Side-chain changes in a nanobody designed against a DUF6751 family protein

A surface that mixes charged, polar and nonpolar side chains poses a chemical problem: a binder must cover the greasy groups while leaving the polar ones with partners or with water. The site considered here, a patch of helices and loops on a DUF6751 family protein from Eubacteriales, is such a surface. All structures and outcomes below are computed, and none has been tested experimentally.

Target sequence: MIGNDNVTLYCSFYNKETDCMEYKKVYLRGVNIQTEQVVSIGDKGLNSADKVSIFVPFDVDSDGVKYVKPIEYKRLNSSIKNNYFTFNPGDKIVKGLCSLNIDRTNIRDLENLYDDVYSIISIAINDFGSPCMHHWEIGCK

Starting nanobody: QVQLVESGGGLVQPGRSLRLSCAASGYTFSDQAFAWYRQAPGKQRELVASITSSGVTAYADSVKGRFTISRDNGKNTVYLQMNSLKPEDTAVYYCNVTYDDYWGQGTQVTVSS

Predicted starting complex, target first:
Amino acid sequence: MIGNDNVTLYCSFYNKETDCMEYKKVYLRGVNIQTEQVVSIGDKGLNSADKVSIFVPFDVDSDGVKYVKPIEYKRLNSSIKNNYFTFNPGDKIVKGLCSLNIDRTNIRDLENLYDDVYSIISIAINDFGSPCMHHWEIGCK
Amino acid sequence: QVQLVESGGGLVQPGRSLRLSCAASGYTFSDQAFAWYRQAPGKQRELVASITSSGVTAYADSVKGRFTISRDNGKNTVYLQMNSLKPEDTAVYYCNVTYDDYWGQGTQVTVSS
Repeated sequence: MIGNDNVTLYCSFYNKETDCMEYKKVYLRGVNIQTEQVVSIGDKGLNSADKVSIFVPFDVDSDGVKYVKPIEYKRLNSSIKNNYFTFNPGDKIVKGLCSLNIDRTNIRDLENLYDDVYSIISIAINDFGSPCMHHWEIGCK
Repeated sequence: QVQLVESGGGLVQPGRSLRLSCAASGYTFSDQAFAWYRQAPGKQRELVASITSSGVTAYADSVKGRFTISRDNGKNTVYLQMNSLKPEDTAVYYCNVTYDDYWGQGTQVTVSS
């Protein structure tokens, strides 16, 4: 899979020293973003919603930050979490290379400052076929 | 409780190699992530390399390609293979287990001609 887009992942974790949610910014370069407008019929008329899928190859360029599974990620202390990332449902992805640093006081500003902000709702692993096609499929809204 | 004992430091000439060892006792070793840090005189302690319980490694930019972190769960030991050593690698090297934030006492590495 060949991707032409870049995204910024805000990888959340609970920091028990500060008793707060924190957000690690991770750049993922060379992803594929597919947007589909989904129209449905509600009780009183048509509803429209965008469905976004982000295809992240296993060899994505992440500035040397390495993927680990969510439970393993939770077990890392805050200092070495800087070298790793994971995908959590509810985490935010911004299209492009976003410079904004996020904490619990400004996480809501993402949608106010940027047009293309996505929330992760599902993570699927596609490891069929040749190794060069292996990727995560990130479902977003 | 975890005890960490570092060894393998010493004085070497530039371009040479050293292998540091960190022997761990206590807790289930295989469930832990480990890291090597170093602290040069007058500088803050810095992360050098880390290895997760599943073996995923990461490195500081200054050591990539020269240092290799590894683990042997059968011997409860974490290693740091340091190749192509430079004078700026001179520091006390510390082993750290990340879950309980335990540190060893450190081992001195000096790179000087």

Numbering runs sequentially along each chain and follows no antibody scheme. Mutations are always in the binder, and each variant is compared with the baseline, the best design up to that point. At the start, the binder's CDR2 lies against target K66, V68, E72, I80, N83 and Y84, and T98 in CDR3 meets target N77 and I80. In the framework, Y37 hydrogen-bonds to target S79 and L47 rests on target I80.

D101N, in CDR3, is predicted to leave binding essentially unchanged. The aspartate only grazes target N77, and the neutral amide finds no lasting partner, so there seems little to gain or lose. The starting design remains the baseline.

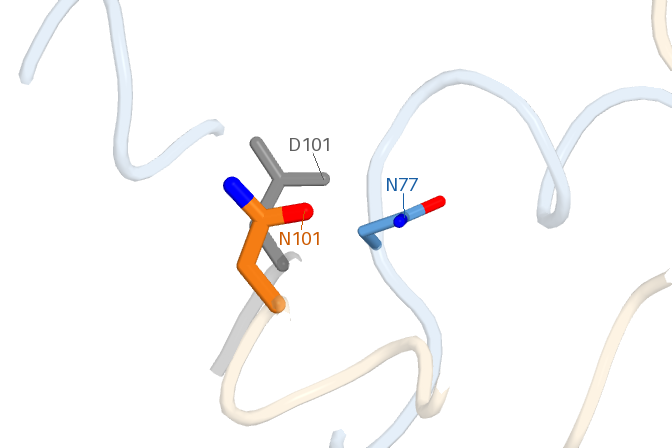
D101N near target N77, with the old side chain in gray, the new one in orange and target residues in blue. Here and below, any dashes link polar atoms that lie close in one sampled model; only those that persist from model to model count as bonds in the text.

T52W/D101F is predicted to weaken binding greatly, and no reliable pose emerges. In CDR2, T52 hydrogen-bonds to target E72 and lies against both it and target Y84, whereas position 101 is peripheral. An indole may be too large for the threonine's niche, although the two mutations cannot be separated.

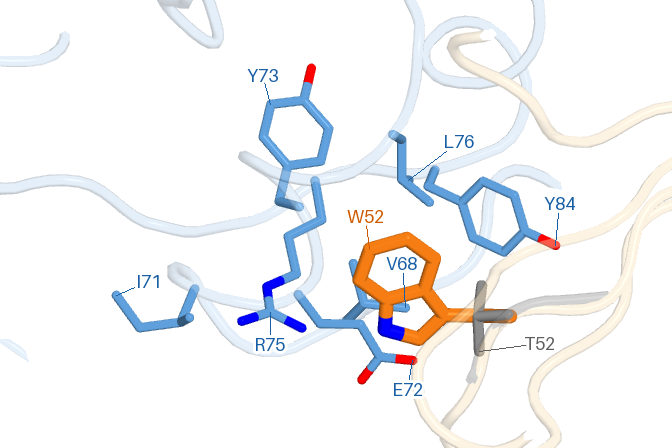
T52W overlaid on the earlier pose, among target V68, E72, L76 and Y84.

T52E/T98L also brings a large predicted loss, with no dependable placement of the binder. Glutamate would put a negative charge beside target E72, and leucine adds bulk where T98 meets target N77 and I80. Either could be responsible.

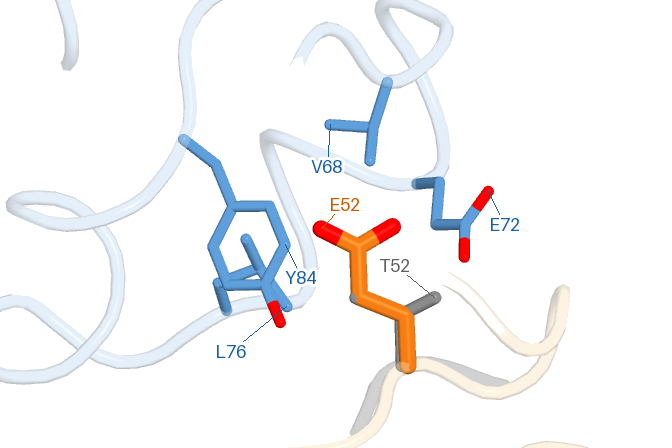
T52E overlaid on the earlier pose, near target E72 and Y84.

A33F, in CDR1, is predicted to weaken binding sharply. The alanine lightly brushes target L76 and I80, which might seem to invite a larger nonpolar group. The model cannot settle on a complex with phenylalanine, however, suggesting that the gap is too small for a ring.

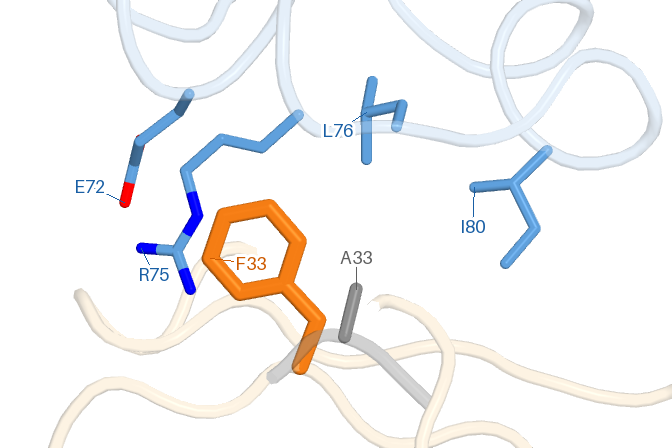
A33F beside target E72, R75, L76 and I80.

For T52S/T98D, the prediction is weaker binding. S52 preserves the threonine's contacts and adds a backbone hydrogen bond with target Y84, while D98 hydrogen-bonds to target N77 but leaves target I80. Elsewhere, binder A35 replaces S50 against target I80 and S50 bonds to target N83, but T57 loses its backbone bond with target K66 and A58 slips off target Y84. The new polar contacts apparently fail to repay these losses.

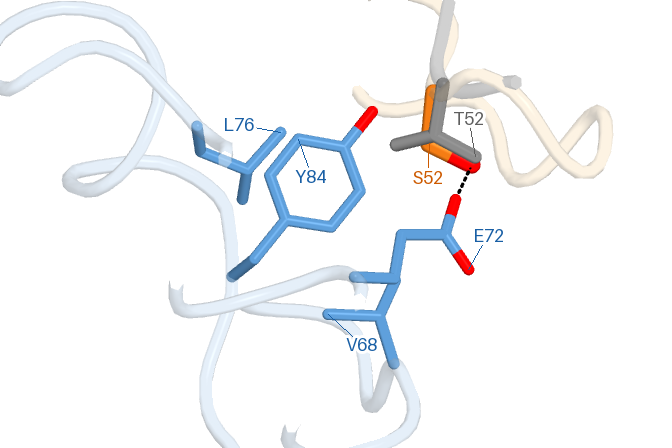
T52S with target V68, E72, L76 and Y84.

V56K/T98F is predicted to weaken binding severely and yields no trustworthy pose. V56, in CDR2, nestles against target K66, V68 and Y84, so lysine would bring charge into a largely nonpolar contact beside another lysine. Phenylalanine at 98 may also crowd target N77 and I80.

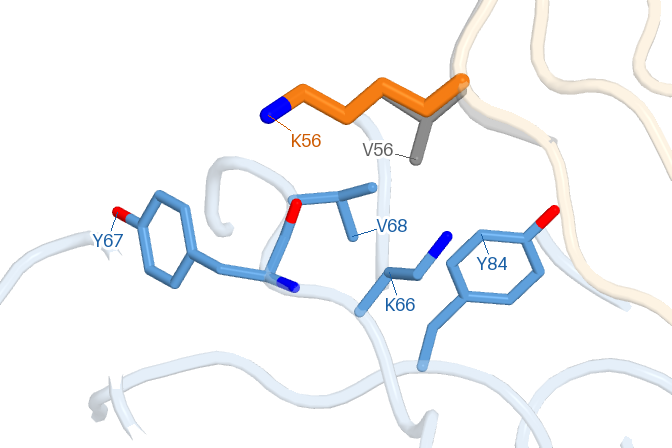
V56K overlaid on the earlier pose, near target K66, V68 and Y84.

T98A/D100Y is predicted to strengthen binding and becomes the baseline. A98 sits against target L76 instead of N77 and I80, binder N96 gains a hydrogen bond to target N77, and A35 takes over from S50 against target I80. Neither aspartate nor tyrosine at 100 holds a persistent target contact. The smaller residue at 98 may let CDR3 settle differently, but an indirect effect of Y100 is also possible.

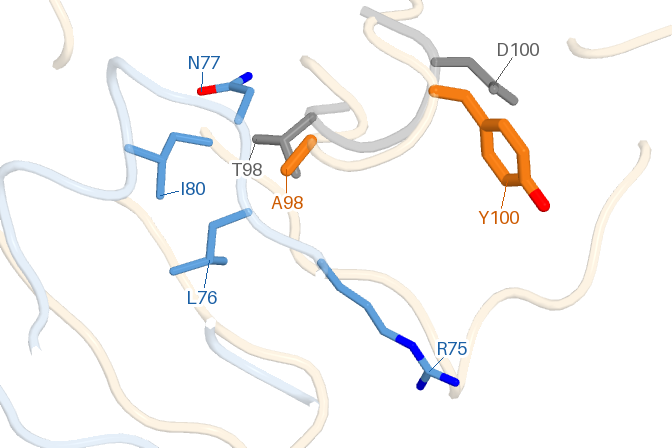
T98A/D100Y with target R75, L76, N77 and I80.

With S54H/A58H, predicted binding falls steeply and the binder's position becomes uncertain. Both sites are in CDR2, where S54 hydrogen-bonds to target E72 and A58 fits against target N83 and Y84. Imidazole rings could disrupt either close approach.

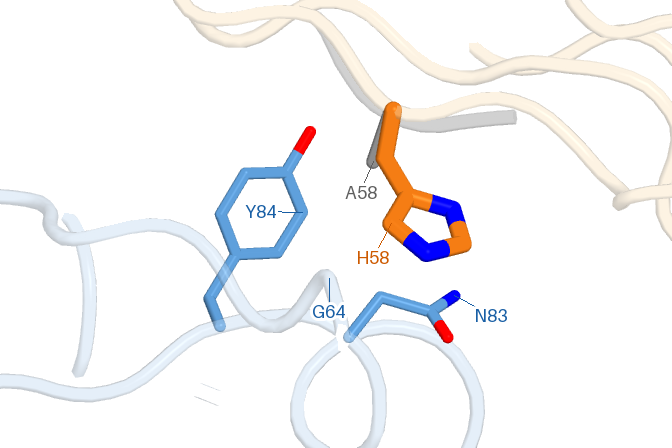
A58H near target G64, N83 and Y84.

A98H is predicted to weaken binding markedly, leaving no credible pose. It replaces the methyl group lying on target L76 with a polar ring. This single mutation suggests that space is tight, consistent with the earlier variants carrying leucine or phenylalanine here.

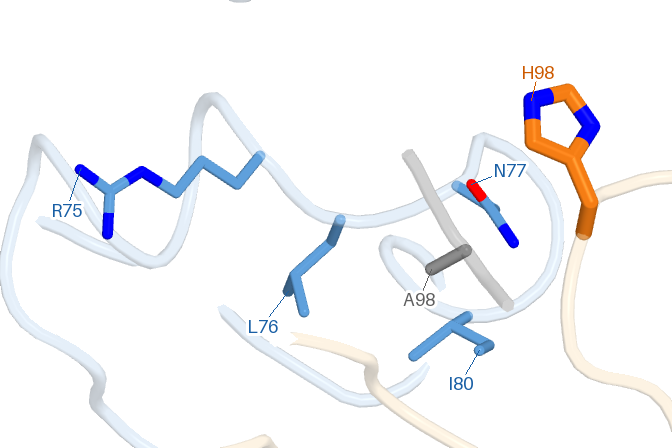
A98H among target R75, L76, N77 and I80.

T57V, in CDR2, makes no appreciable difference to predicted binding and is not retained. The threonine's backbone hydrogen bond with target K66 gives way to glancing contact with target K66 and Y84. That bond appears dispensable on its own, at least with a side chain of similar shape.

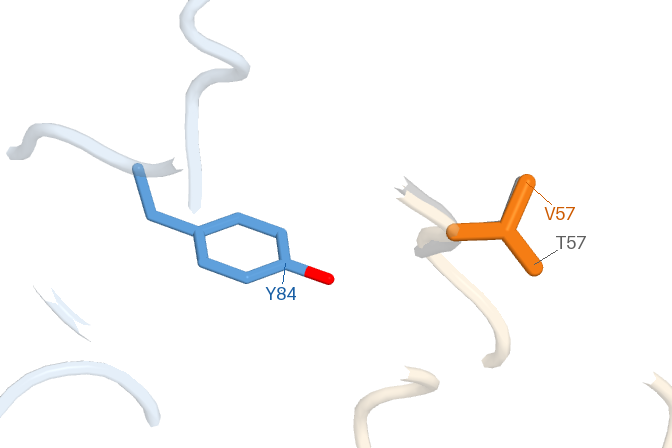
T57V next to target Y84.

T52H/T57W is predicted to bind far more weakly, and no convincing complex forms in the model. Histidine must fit where T52 lies against target E72 and Y84, and tryptophan greatly enlarges the residue beside target K66. Crowding is plausible at either position.

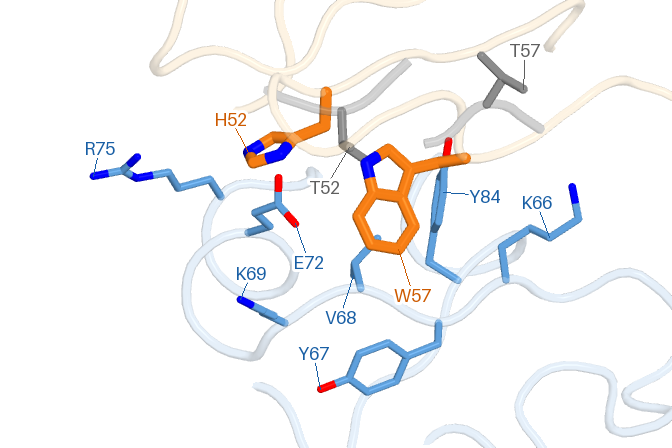
T52H/T57W overlaid on the earlier pose, near target K66, V68, E72 and Y84.

Y99K, in CDR3, is predicted to weaken binding. The tyrosine lies along target R75, pairs with it backbone to backbone, and has a backbone hydrogen bond with target K16. Lysine keeps none of this, perhaps because these positive neighbors repel it. Binder S50 and A98 gain bonds to target N83 and N77, respectively, but L47 leaves target I80 and T57 loses its bond with target K66.

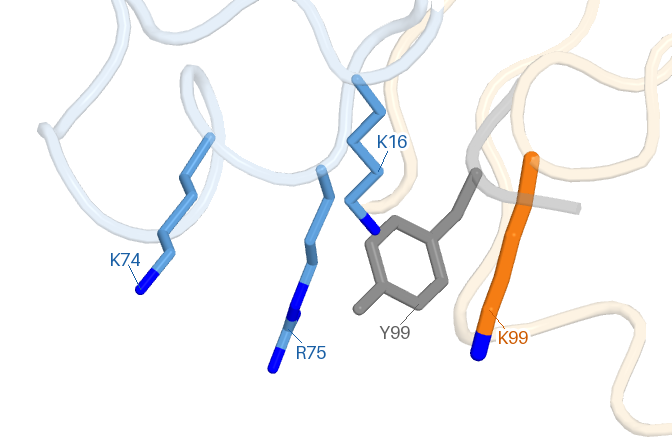
Y99K near target K16, K74 and R75.

The CDR2 pair S50D/S54E lowers predicted binding strength. D50 still touches and hydrogen-bonds to target Y84 and reaches target I80 and N83, but lacks the serine's backbone bond. E54 trades hydrogen bonds to target E72 for a salt bridge with target K69. Binder V56 and A58 also lose contact with target V68 and Y84, respectively, and Y99 loses its backbone pairing with target R75. A new salt bridge seems insufficient when the surrounding fit loosens.

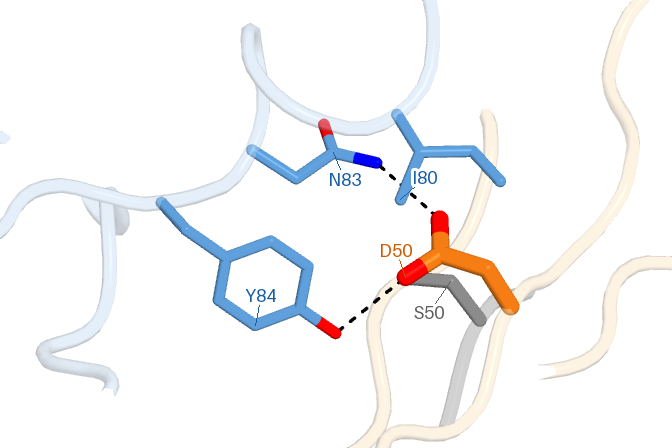
S50D with target I80, N83 and Y84.

D31W/Y99F is predicted to weaken binding drastically, with no well-defined pose. D31, in CDR1, sits at the fringe of target R75, and tryptophan swaps its complementary charge for bulk. Phenylalanine keeps the ring that Y99 lays on that arginine but drops the hydroxyl. The contacts do not reveal which change matters.

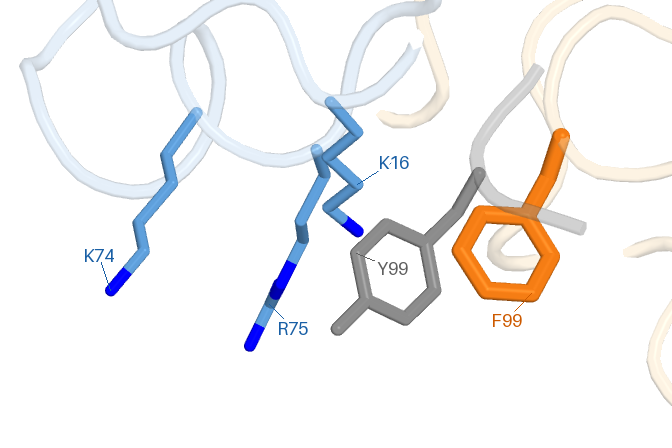
Y99F beside target K16, K74 and R75.

A58M causes a large drop in predicted binding, and the model no longer places the binder reliably. The alanine's methyl group fits against target N83 and Y84. That even a flexible side chain is poorly tolerated points to limited room, as the variant containing A58H also hinted.

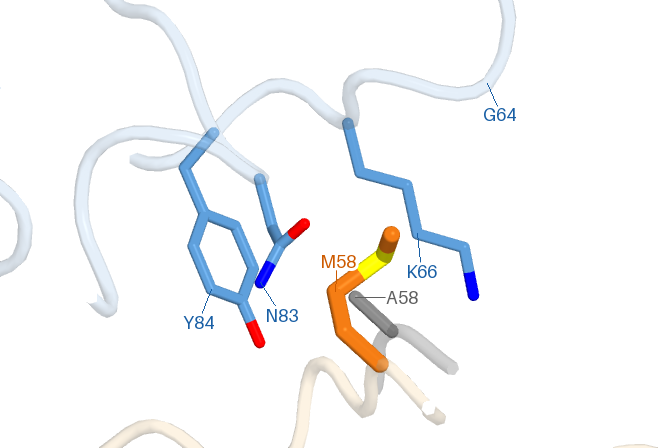
A58M near target G64, K66, N83 and Y84.

D101T is predicted to weaken binding. In this baseline the aspartate lies near the like charge of target E17, so removing it might seem helpful. Yet threonine finds no partner, and binder N96, A98 and Y99 lose their bond to target N77, contact with L76 and backbone pairing with R75, respectively. Since asparagine made little difference on the earlier baseline, the cause may be threonine's branching altering the loop rather than the lost charge.

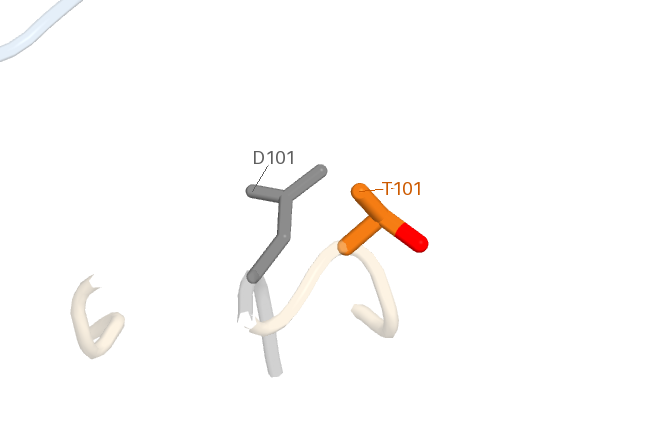
D101T, with the old binder overlaid on the new pose and no target residue close enough to draw.

For V56A, the model predicts much weaker binding and offers no secure pose. Alanine removes the methyl groups with which valine can fill the space among target K66, V68 and Y84. Nonpolar volume therefore appears necessary here.

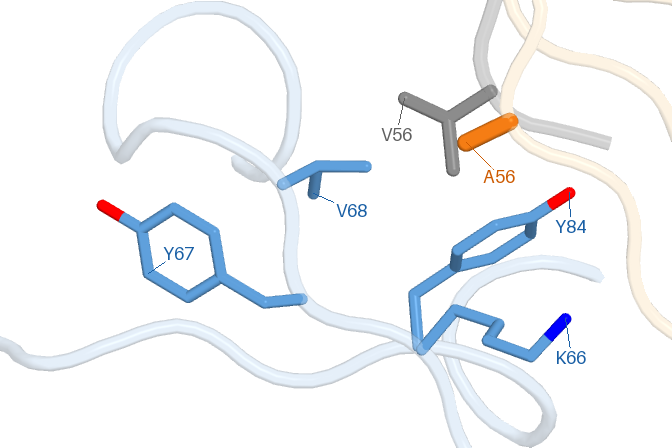
V56A with target K66, Y67, V68 and Y84.

Q32E, in CDR1, is predicted to strengthen binding and becomes the baseline. Glutamine has no stable target contact, whereas glutamate forms a salt bridge with target R75. The two are nearly the same size, so the mutation probably adds attraction without crowding.

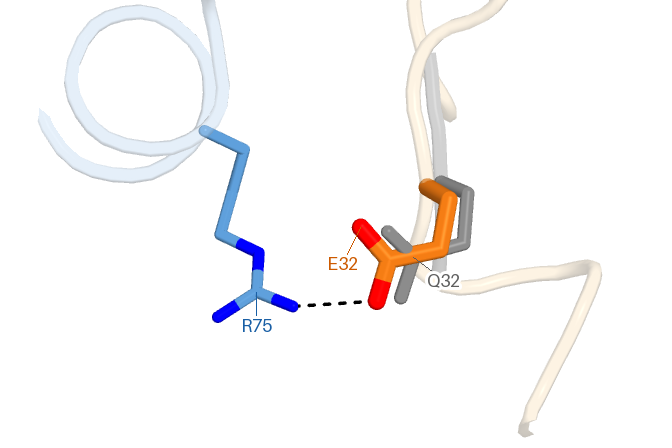
Q32E and target R75.

The best design overall carries Q32E/T98A/D100Y. It is predicted to bind much more strongly than the starting nanobody, although confidence in its modelled interface is only moderate.

Final nanobody: QVQLVESGGGLVQPGRSLRLSCAASGYTFSDEAFAWYRQAPGKQRELVASITSSGVTAYADSVKGRFTISRDNGKNTVYLQMNSLKPEDTAVYYCNVAYYDYWGQGTQVTVSS

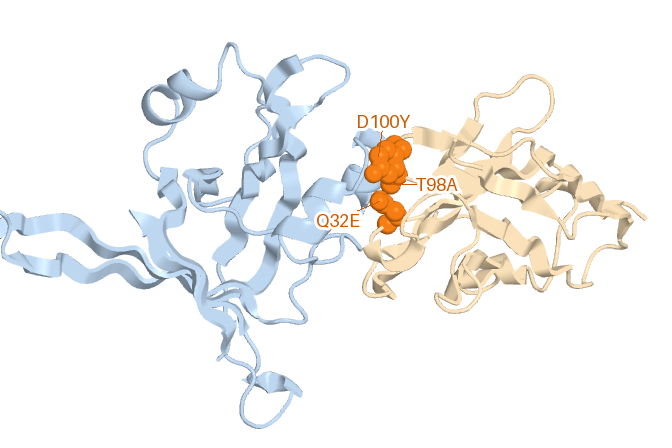
The final complex, with the target in pale blue, the binder in pale orange and side chains that differ from the start as orange spheres.

The predictions favor a binder that keeps a compact CDR2 around target Y84, with S50, T52, V56 and A58 against it and the serines at 53 and 54 hydrogen-bonding to target E72. Position 56 appears to need valine's nonpolar bulk, and position 58 a side chain as small as alanine. Binder A35 and L47 cover target I80, while Y37 and N96 hydrogen-bond to target S79 and N77. Target R75 is best met by an acid at binder position 32 and tyrosine at 99. Alanine at 98 suits target L76, though its benefit is seen only together with Y100.

The predictions disfavor bulky residues at binder positions 33, 58 and 98, alanine at 56, lysine at 99 and threonine at 101. Large residues at 52 and acids at 50 and 54 are also suspect, but only from combined mutations. Overall, this target appears to reward a close fit and a well-placed charge more than added bulk.